The binder covered a surface of the 3-hydroxyacyl-CoA dehydrogenase NAD binding domain-containing protein from Rhodobacterales where several loops meet a helix. The loops present prolines and charged side chains, and the helix adds a mixture of aliphatic and polar ones. All structures and binding effects described here, however plausible, came from computation and were not measured.

The target sequence was: MSRDEEKTVAIIGCGTVGRNWALLFLRAGWRVRVFDPDPLAEEKMRRLFQQAQAEISAFEKVQDTALSFHKGLSEVVQGAVWIQESAPDRLDLKRQIYHIVQAHSQPSALIASSSETLTSADIQASATRAKYMLVIRPLSAGFTTEKVGVLEGPLSPLELLAQLSEFLKTLGLDPRIILA

The starting design, a 71-residue minibinder, was: DEEEEELEEELEEQEEELRERIWRAYLEFANAADAKWKNGGDGGDDVRRARRKWEEVKVEYMEAVKRARRR

The predicted pose of the binder on its target:
């Protein structure tokens, strides 16, 4: 029932891109769990969320308790079926994140990177469950959420890419599958 | 004024660098903590050192933000 219909996303990295991902999932009725080691991340995110609740009708009834902040990578990924990573765009740093995330998340949880520079092949190279790991990134600077790229990696099942594209449309996005 | 514009660019660049440093310091701590758990508690000095470094970087970042807000 109702709890099975409440999906949980983990947002790793809560800069501008991460905050936009968080709002998209909040608007869609998801539970949003956030981690960023920046001590000001929660304040910035909650201010943005409160502003959306006051100004945008789609957010008016989204409960404050839908958004939570957590102290680390292993904690934030608990229960998440979708993990959206928007940490600094350095491959070595992201690989360290994925090492911890893969060890503590559900085996079938999606791990998506918002990277502007990496390929899904880069993401999959160090993976223990590569078919659920890929780049899903905004395609439009200053246009925060509508057009997104879903990048095929060498281990990405085409059926999964199609399913992800259909889901992203339900968030109000315009997904584009980008073949390798 | 060119001096004011140059100062803003320097602060933005410093914040970007400090954010990356915060992430790297956190990951050093998180990896040390994970390694300690896997080794039955051995490695506590590494965990304490990494936590201290992470806290130091956070303080530096907060001070930089305070300077930017006063301007």
């Amino acid at each position: 029932m109702s709890r099975d219909e409440e999906k949980t996303v983990a947002i790793i990295g809560c800069g501008t891109v991460g905050r936009n991902w968080a709002l998209l999932f909040l608007r869609a009725g998801w539970r949003v769990r956030v981690f960023d080691p920046d001590p000001l991340a929660e304040e910035k995110m909650r201010r943005l969320f409160q502003q959306a609740q006051a100004e945008i009708s789609a957010f008016e009834k989204v409960q404050d308790t839908a958004l939570s902040f957590h102290k680390g990578l292993s904690e934030v990924v608990q229960g998440a079926v979708w993990i959206q990573e928007s940490a600094p765009d350095r491959l070595d740093l992201k690989r360290q994140i994925y090492h911890i995330v893969q060890a503590h998340s559900q085996p079938s949880a999606l791990i998506a990177s918002s990277s502007e520079t990496l390929t899904s092949a880069d993401i999959q190279a160090s993976a223990t469950r590569a078919k659920y790991m890929l780049v899903i990134r905004p395609l439009s600077a200053g246009f925060t959420t509508e057009k997104v790229g879903v990048l095929e990696g060498p281990l990405s099942p085409l059926e999964l890419l199609a399913q992800l594209s259909e889901f992203l449309k339900t968030l109000g996005l315009d997904p584009r599958i980008i073949l390798a | 004024d060119e001096e004011e514009e140059e100062l803003e660019e320097e602060l933005e660049e410093q914040e970007e660098e400090l954010r990356e440093r915060i992430w790297r310091a956190y990951l050093e701590f998180a990896n040390a903590a994970d390694a300690k758990w896997k080794n039955g508690g051995d490695g506590g000095d590494d965990v304490r050192r990494a936590r201290r470094k992470w806290e130091e970087v956070k303080v530096e970042y907060m001070e930089a933000v305070k300077r930017a807000r006063r301007r």

The binder's first helix placed W23 among target I12, G13, F35, D36, P37, A87, P88, L93 and I97, with Y26 and L27 alongside. Its second helix lay over the target stretch from P37 to L40. Each mutant was made from, and compared with, the best design so far, called the baseline.

The first mutant, W54F with M62L, was expected to be a stronger binder than the start. On the second helix, F54 rested against target P37 as the tryptophan had, and L62 retained the methionine's contacts with target P39 and L40. Both side chains remained hydrophobic, which suits these partners, but the unchanged contacts do not explain the gain. The pair entered the baseline.

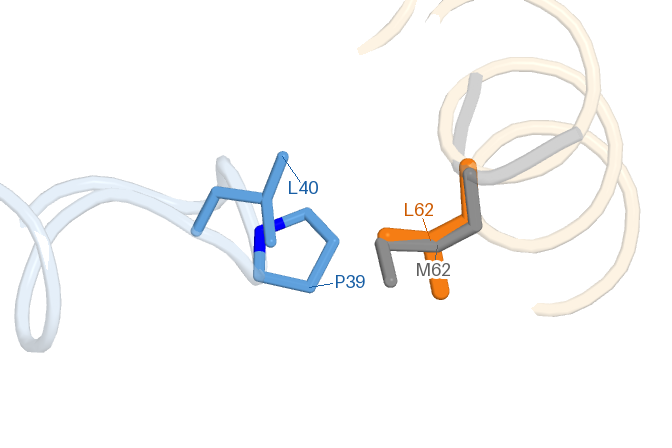
M62L is shown with target P39 and L40, with the old side chain gray, the new one orange and target residues blue, as in all close-ups. Throughout, dashed lines are the polar contacts of just the one model drawn; the text counts only contacts that most of the models share.

With W23E and L27F, predicted binding was far weaker, and the mutant could not be placed reliably on the target. W23 had filled a largely nonpolar pocket, and L27 had lain against target L93, Q96 and I97. A glutamate would lose the ring's broad surface and bring a negative charge near target D36. That is a likely cause, although the bulkier F27 may have contributed. Neither mutation was kept.

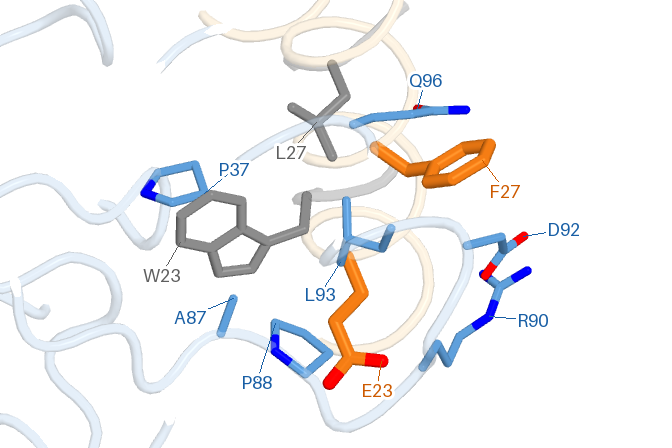
W23E and L27F are shown with target P37, P88, R90, L93 and Q96.

R24H with Y26W left predicted binding about the same. H24 still touched target L93, giving up both the salt bridge to target D92 and the unfavorable proximity to target R90. W26 covered target F35, P37, G72 and L73 as the tyrosine had, but lacked its hydrogen bond to the L73 backbone. Losses and gains may have offset one another, and the baseline stood.

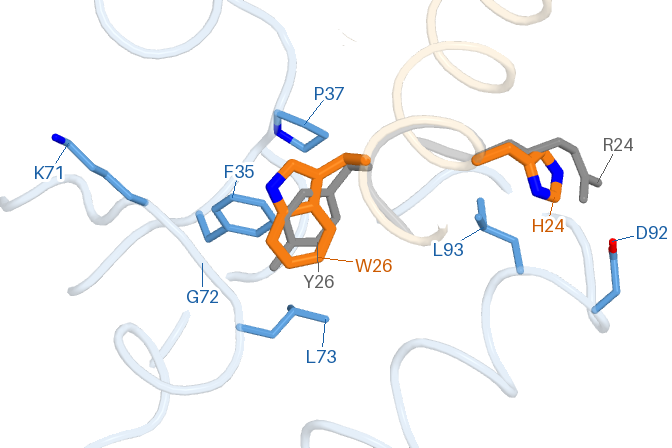
Y26W and R24H are shown with target F35, P37, L73, D92 and L93.

The combination of E20A, I22P, D34Q and K58Y was expected to be a much weaker binder. Alanine at position 20 removed the salt bridge to target R90 and only grazed the surface. P22 still met target P37, but proline lacks a backbone amide hydrogen and probably disturbed the first helix. Q34 remained marginal near target H99 and H104, and Y58 retained the contact with target P39. The proline and the lost salt bridge were the likeliest causes, though neither was isolated. The set was discarded.

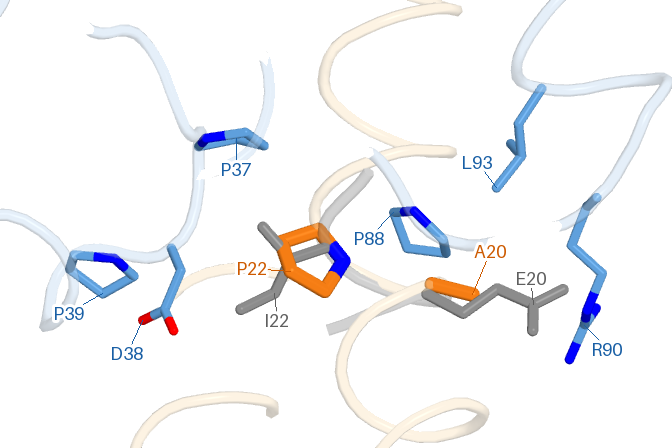
E20A and I22P are shown with target P37, P88, R90 and L93.

Predicted binding was also far weaker for L27K with K58H, which yielded no dependable binding geometry and was dropped. Lysine at position 27 would put a charge where leucine had covered target L93 and I97, plausibly at a high cost in lost hydration. K58 had lain along target P39, and the effect of replacing it could not be separated.

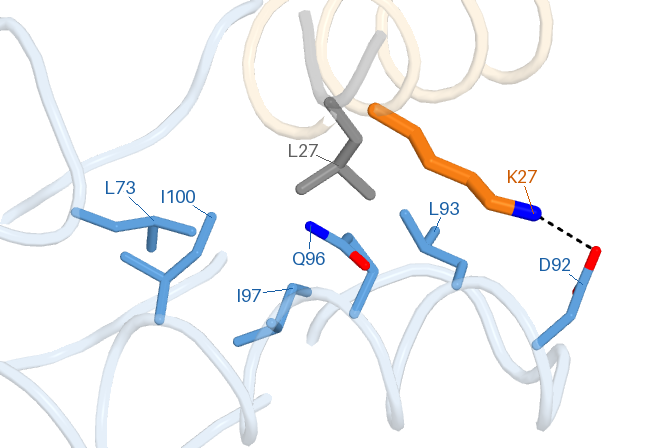
L27K is shown with target L73, L93, Q96, I97 and I100.

The mutant carrying W23H and A30W was expected to bind far more weakly, and its position on the target was uncertain. Histidine is aromatic but smaller and more polar than tryptophan, so it probably filled the pocket poorly. A30 had only brushed target I100, and a tryptophan there may have been too large for the gap. The baseline was retained.

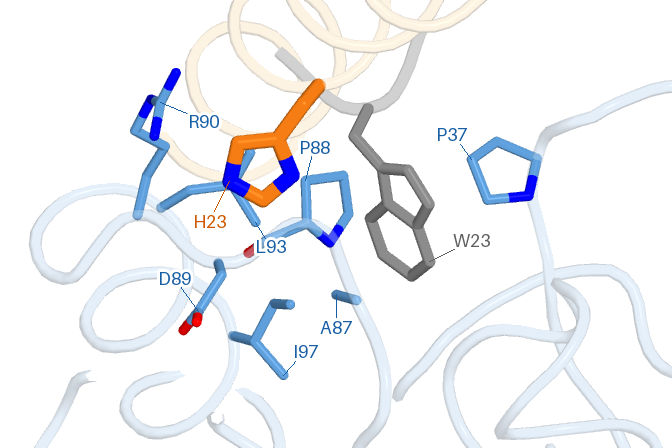
W23H, overlaid on the baseline pose, is shown with target P37, A87, P88, L93 and I97.

I22L and L27I together made no appreciable difference to predicted binding. L22 reached target D38 as well as P37, while I27 kept target Q96 and I97 but lost L93. Both positions appeared to tolerate an exchange between similar aliphatic side chains. The mutant was not adopted.

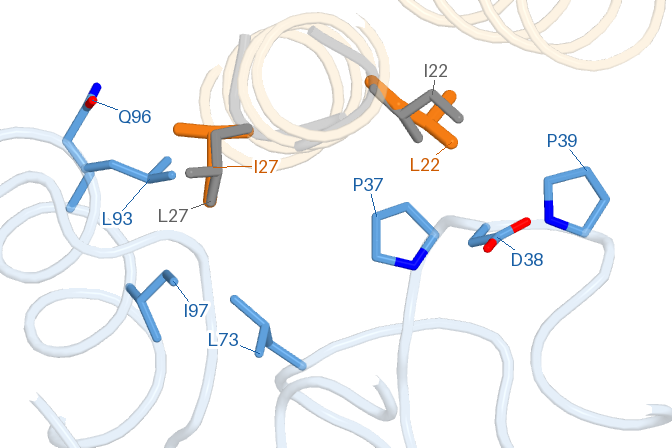
L27I and I22L are shown with target P37, D38, L93, Q96 and I97.

For N31L with D34M, predicted binding was stronger. N31 had formed a hydrogen bond with target Q96, whereas L31 lay against both Q96 and I100. D34 had hardly reached target H99 and H104, whereas M34 made firm contact with them and with I100. Extending nonpolar coverage along the target helix apparently outweighed the lost hydrogen bond, although the share of each mutation was unknown. Both were carried forward.

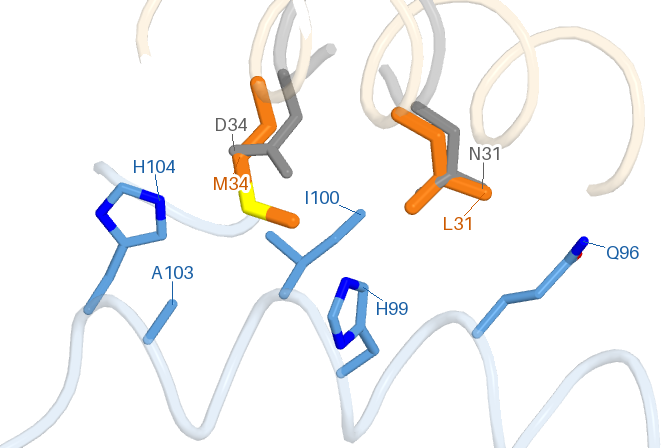
D34M and N31L are shown with target Q96, H99, I100, A103 and H104.

W23R with K58A was expected to be a far weaker binder and gave no trustworthy model of the complex. Arginine is long, but its charged end is a poor match for the nonpolar pocket lined by target I12, F35 and I97. A58 would also be short for the contact with target P39. Every replacement of W23 had now accompanied a large predicted loss, which suggested an anchoring role, though each came with a second mutation. This pair was rejected.

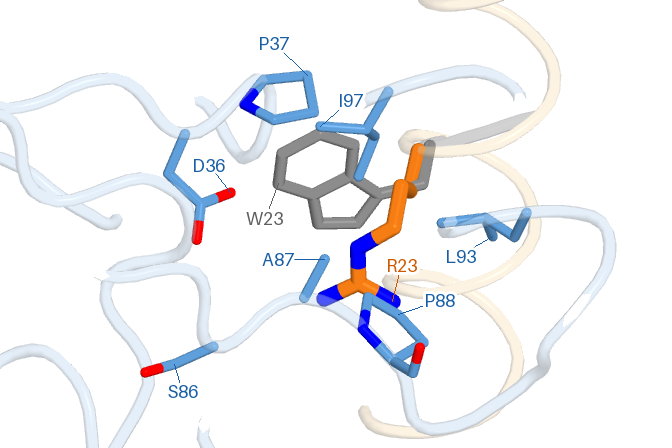
W23R, overlaid on the baseline pose, is shown with target D36, P37, P88, L93 and I97.

A mutant combining E15R, R19Y, I22L and A68V was expected to be a stronger binder. R19 had formed salt bridges with target D36 and D38. Y19 instead hydrogen-bonded to D36 and set its ring against D36, D38 and target P88. L22 touched target P37 and D38 as isoleucine had in this baseline, and neither R15 nor V68 made a lasting contact. Elsewhere, binder W23 lost contact with target D36, and binder Y61 with target L40. The tyrosine, supplying both a polar bond and a flat surface, was the most plausible source of the gain, but it was not tested alone. All four mutations joined the baseline.

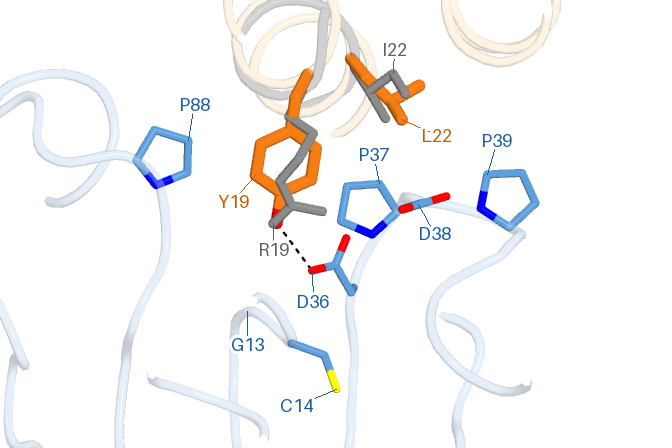
R19Y and I22L are shown with target D36, P37, D38 and P88.

Y19T with F54M gave weaker predicted binding. T19 lost the hydrogen bond and ring contacts, keeping only a faint contact with target P88, and M54 no longer held target P37. Binder W23 gained contacts with target G13 and D36, while binder R15 came near the like-charged target K44. The removal of either aromatic ring could account for the decline, and both rings stayed in the baseline.

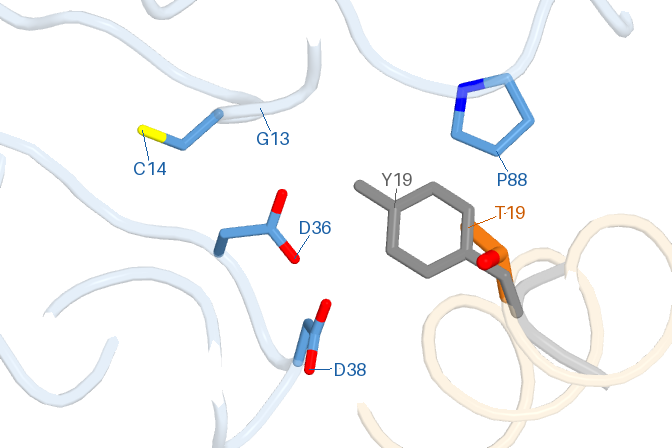
Y19T is shown with target G13, C14, D36, D38 and P88.

When Y19F, L22N, M34K and L62E were introduced together, predicted binding was much weaker. F19, lacking the hydroxyl, lost the bond to target D36 and only skimmed D38 and P88, which suggested that the hydroxyl helped seat the ring. N22 lost target D38, K34 sat loosely by target H99 and I100, and E62 lost target L40. Polar or charged groups had thus replaced hydrophobic ones at several sites, and no single cause could be assigned. None of the mutations was retained.

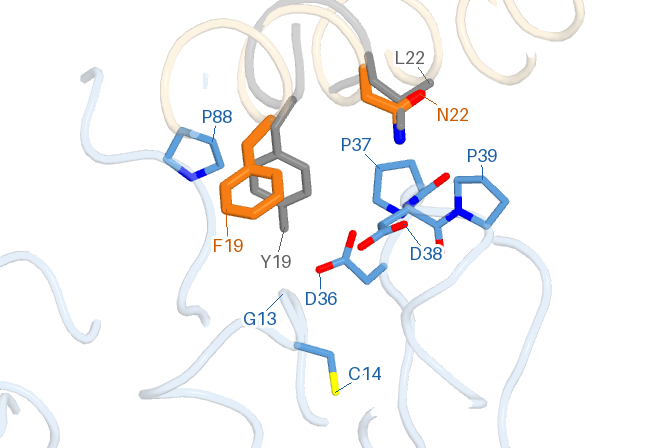
Y19F and L22N are shown with target D36, P37, D38 and P88.

The Y26H and Y61F double mutant was expected to be a weaker binder. H26 kept target F35 and P37 but no longer reached G72 or L73, including the backbone hydrogen bond. F61 still lay on target D38 and P39 but could not hydrogen-bond to D38. Since tryptophan at position 26 had lost the same backbone bond without an evident net cost, the reduced coverage by histidine or the missing hydroxyl at position 61 seemed the likelier explanation. The baseline kept both tyrosines.

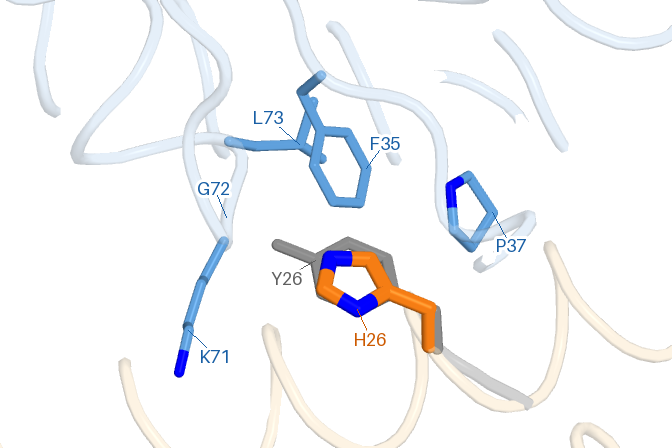
Y26H is shown with target F35, P37, K71, G72 and L73.

Predicted binding was weaker with L22V and L31K. The shorter V22 touched target P37 but not D38. K31 made a hydrogen bond to target Q96 in place of the leucine's contacts with Q96 and I100, and binder M34 also lost I100. This was consistent with nonpolar coverage of I100 being worth more than a bond to Q96, although V22 may have shared the cost. The mutant was set aside.

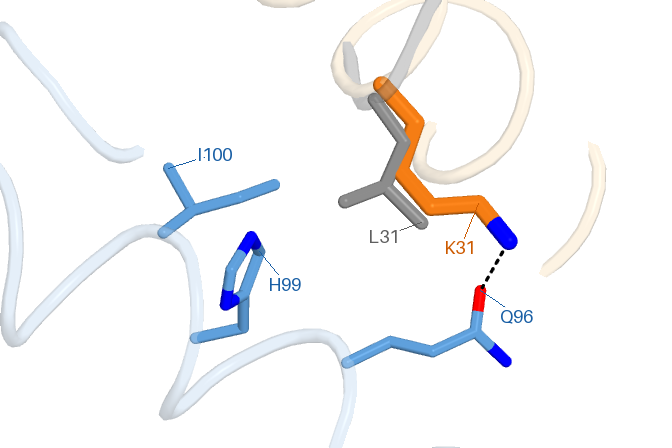
L31K is shown with target Q96, H99 and I100.

L27V with K38R was expected to bind about as well as the baseline. V27 retained target L93 and Q96 but lost I97, while binder W23 gained target D36 and L93, perhaps in compensation. Binder R38 came only fleetingly near target H99 and A103, where the lysine had made no stable contact. The baseline did not change.

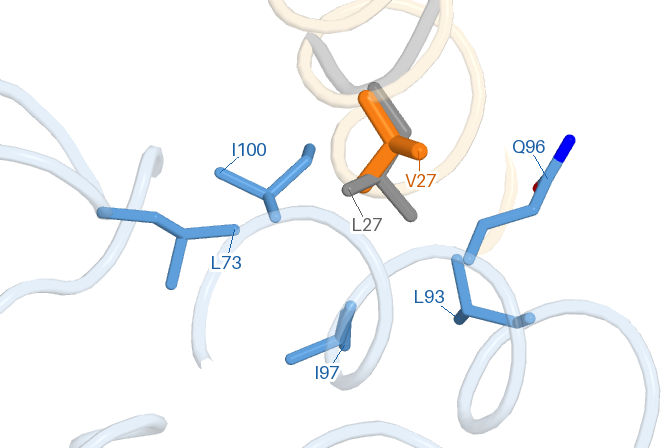
L27V is shown with target L73, L93, Q96, I97 and I100.

Pairing D1G with L27V likewise left predicted binding essentially unchanged. The binder's first residue had no persistent target contact in either form. V27 again lost target I97, and binder W23 again picked up target L93, supporting the inference that a smaller aliphatic side chain was tolerated at position 27. Neither mutation was taken up.

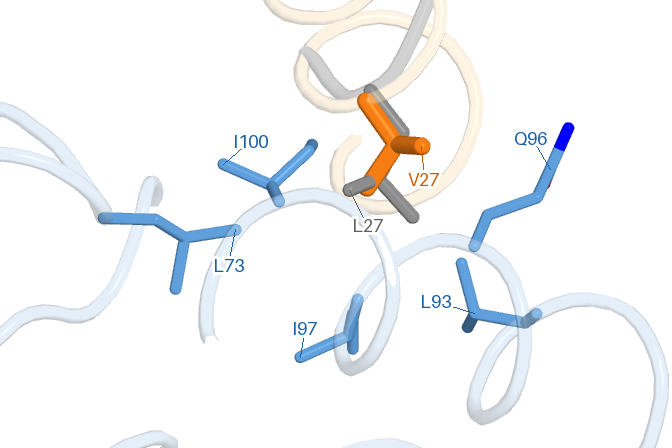
L27V, from the mutant with D1G, is shown with target L73, L93, Q96, I97 and I100.

The best design overall carried E15R, R19Y, I22L, N31L, D34M, W54F, M62L and A68V. It was expected to be a far stronger binder than the start, and its interface was modelled with confidence.

Its sequence was: DEEEEELEEELEEQREELYERLWRAYLEFALAAMAKWKNGGDGGDDVRRARRKFEEVKVEYLEAVKRVRRR

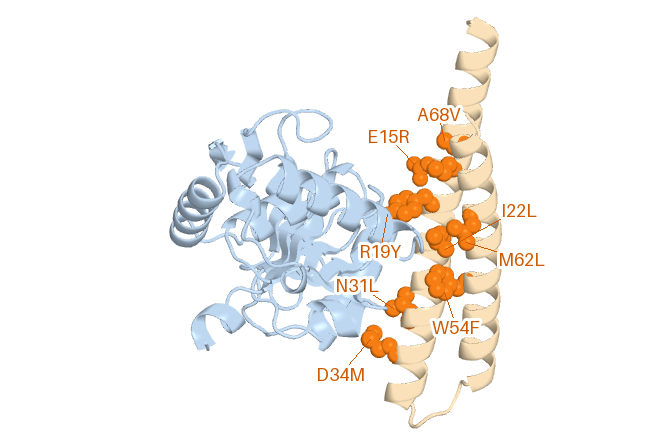
The final complex is shown with the target pale blue, the binder pale orange and side chains that differ from the start as orange spheres.

Taken together, the predictions favored a tryptophan at binder position 23, seated among target I12, F35, P37, A87, P88 and I97, and flanked by a large aromatic at 26 and leucine, isoleucine or valine at 27. They favored tyrosine at binder positions 19 and 61, where ring contacts came with hydrogen bonds to target D36 and D38, respectively. Hydrophobic side chains at 31 and 34 suited the target helix around I100. Leucine or isoleucine at 22, phenylalanine at 54 and leucine at 62 suited the target stretch from P37 to L40. The best design also retained E20, paired with target R90, and K58 and V65, against target P39 and L40, though their individual value was not established.

The predictions disfavored charged or smaller polar replacements for W23, charges at the hydrophobic positions 27, 31, 34 and 62, proline within the first helix, and loss of the hydroxyl at 19 or 61. Because every mutant carried several mutations, these preferences remained inferences from combined effects.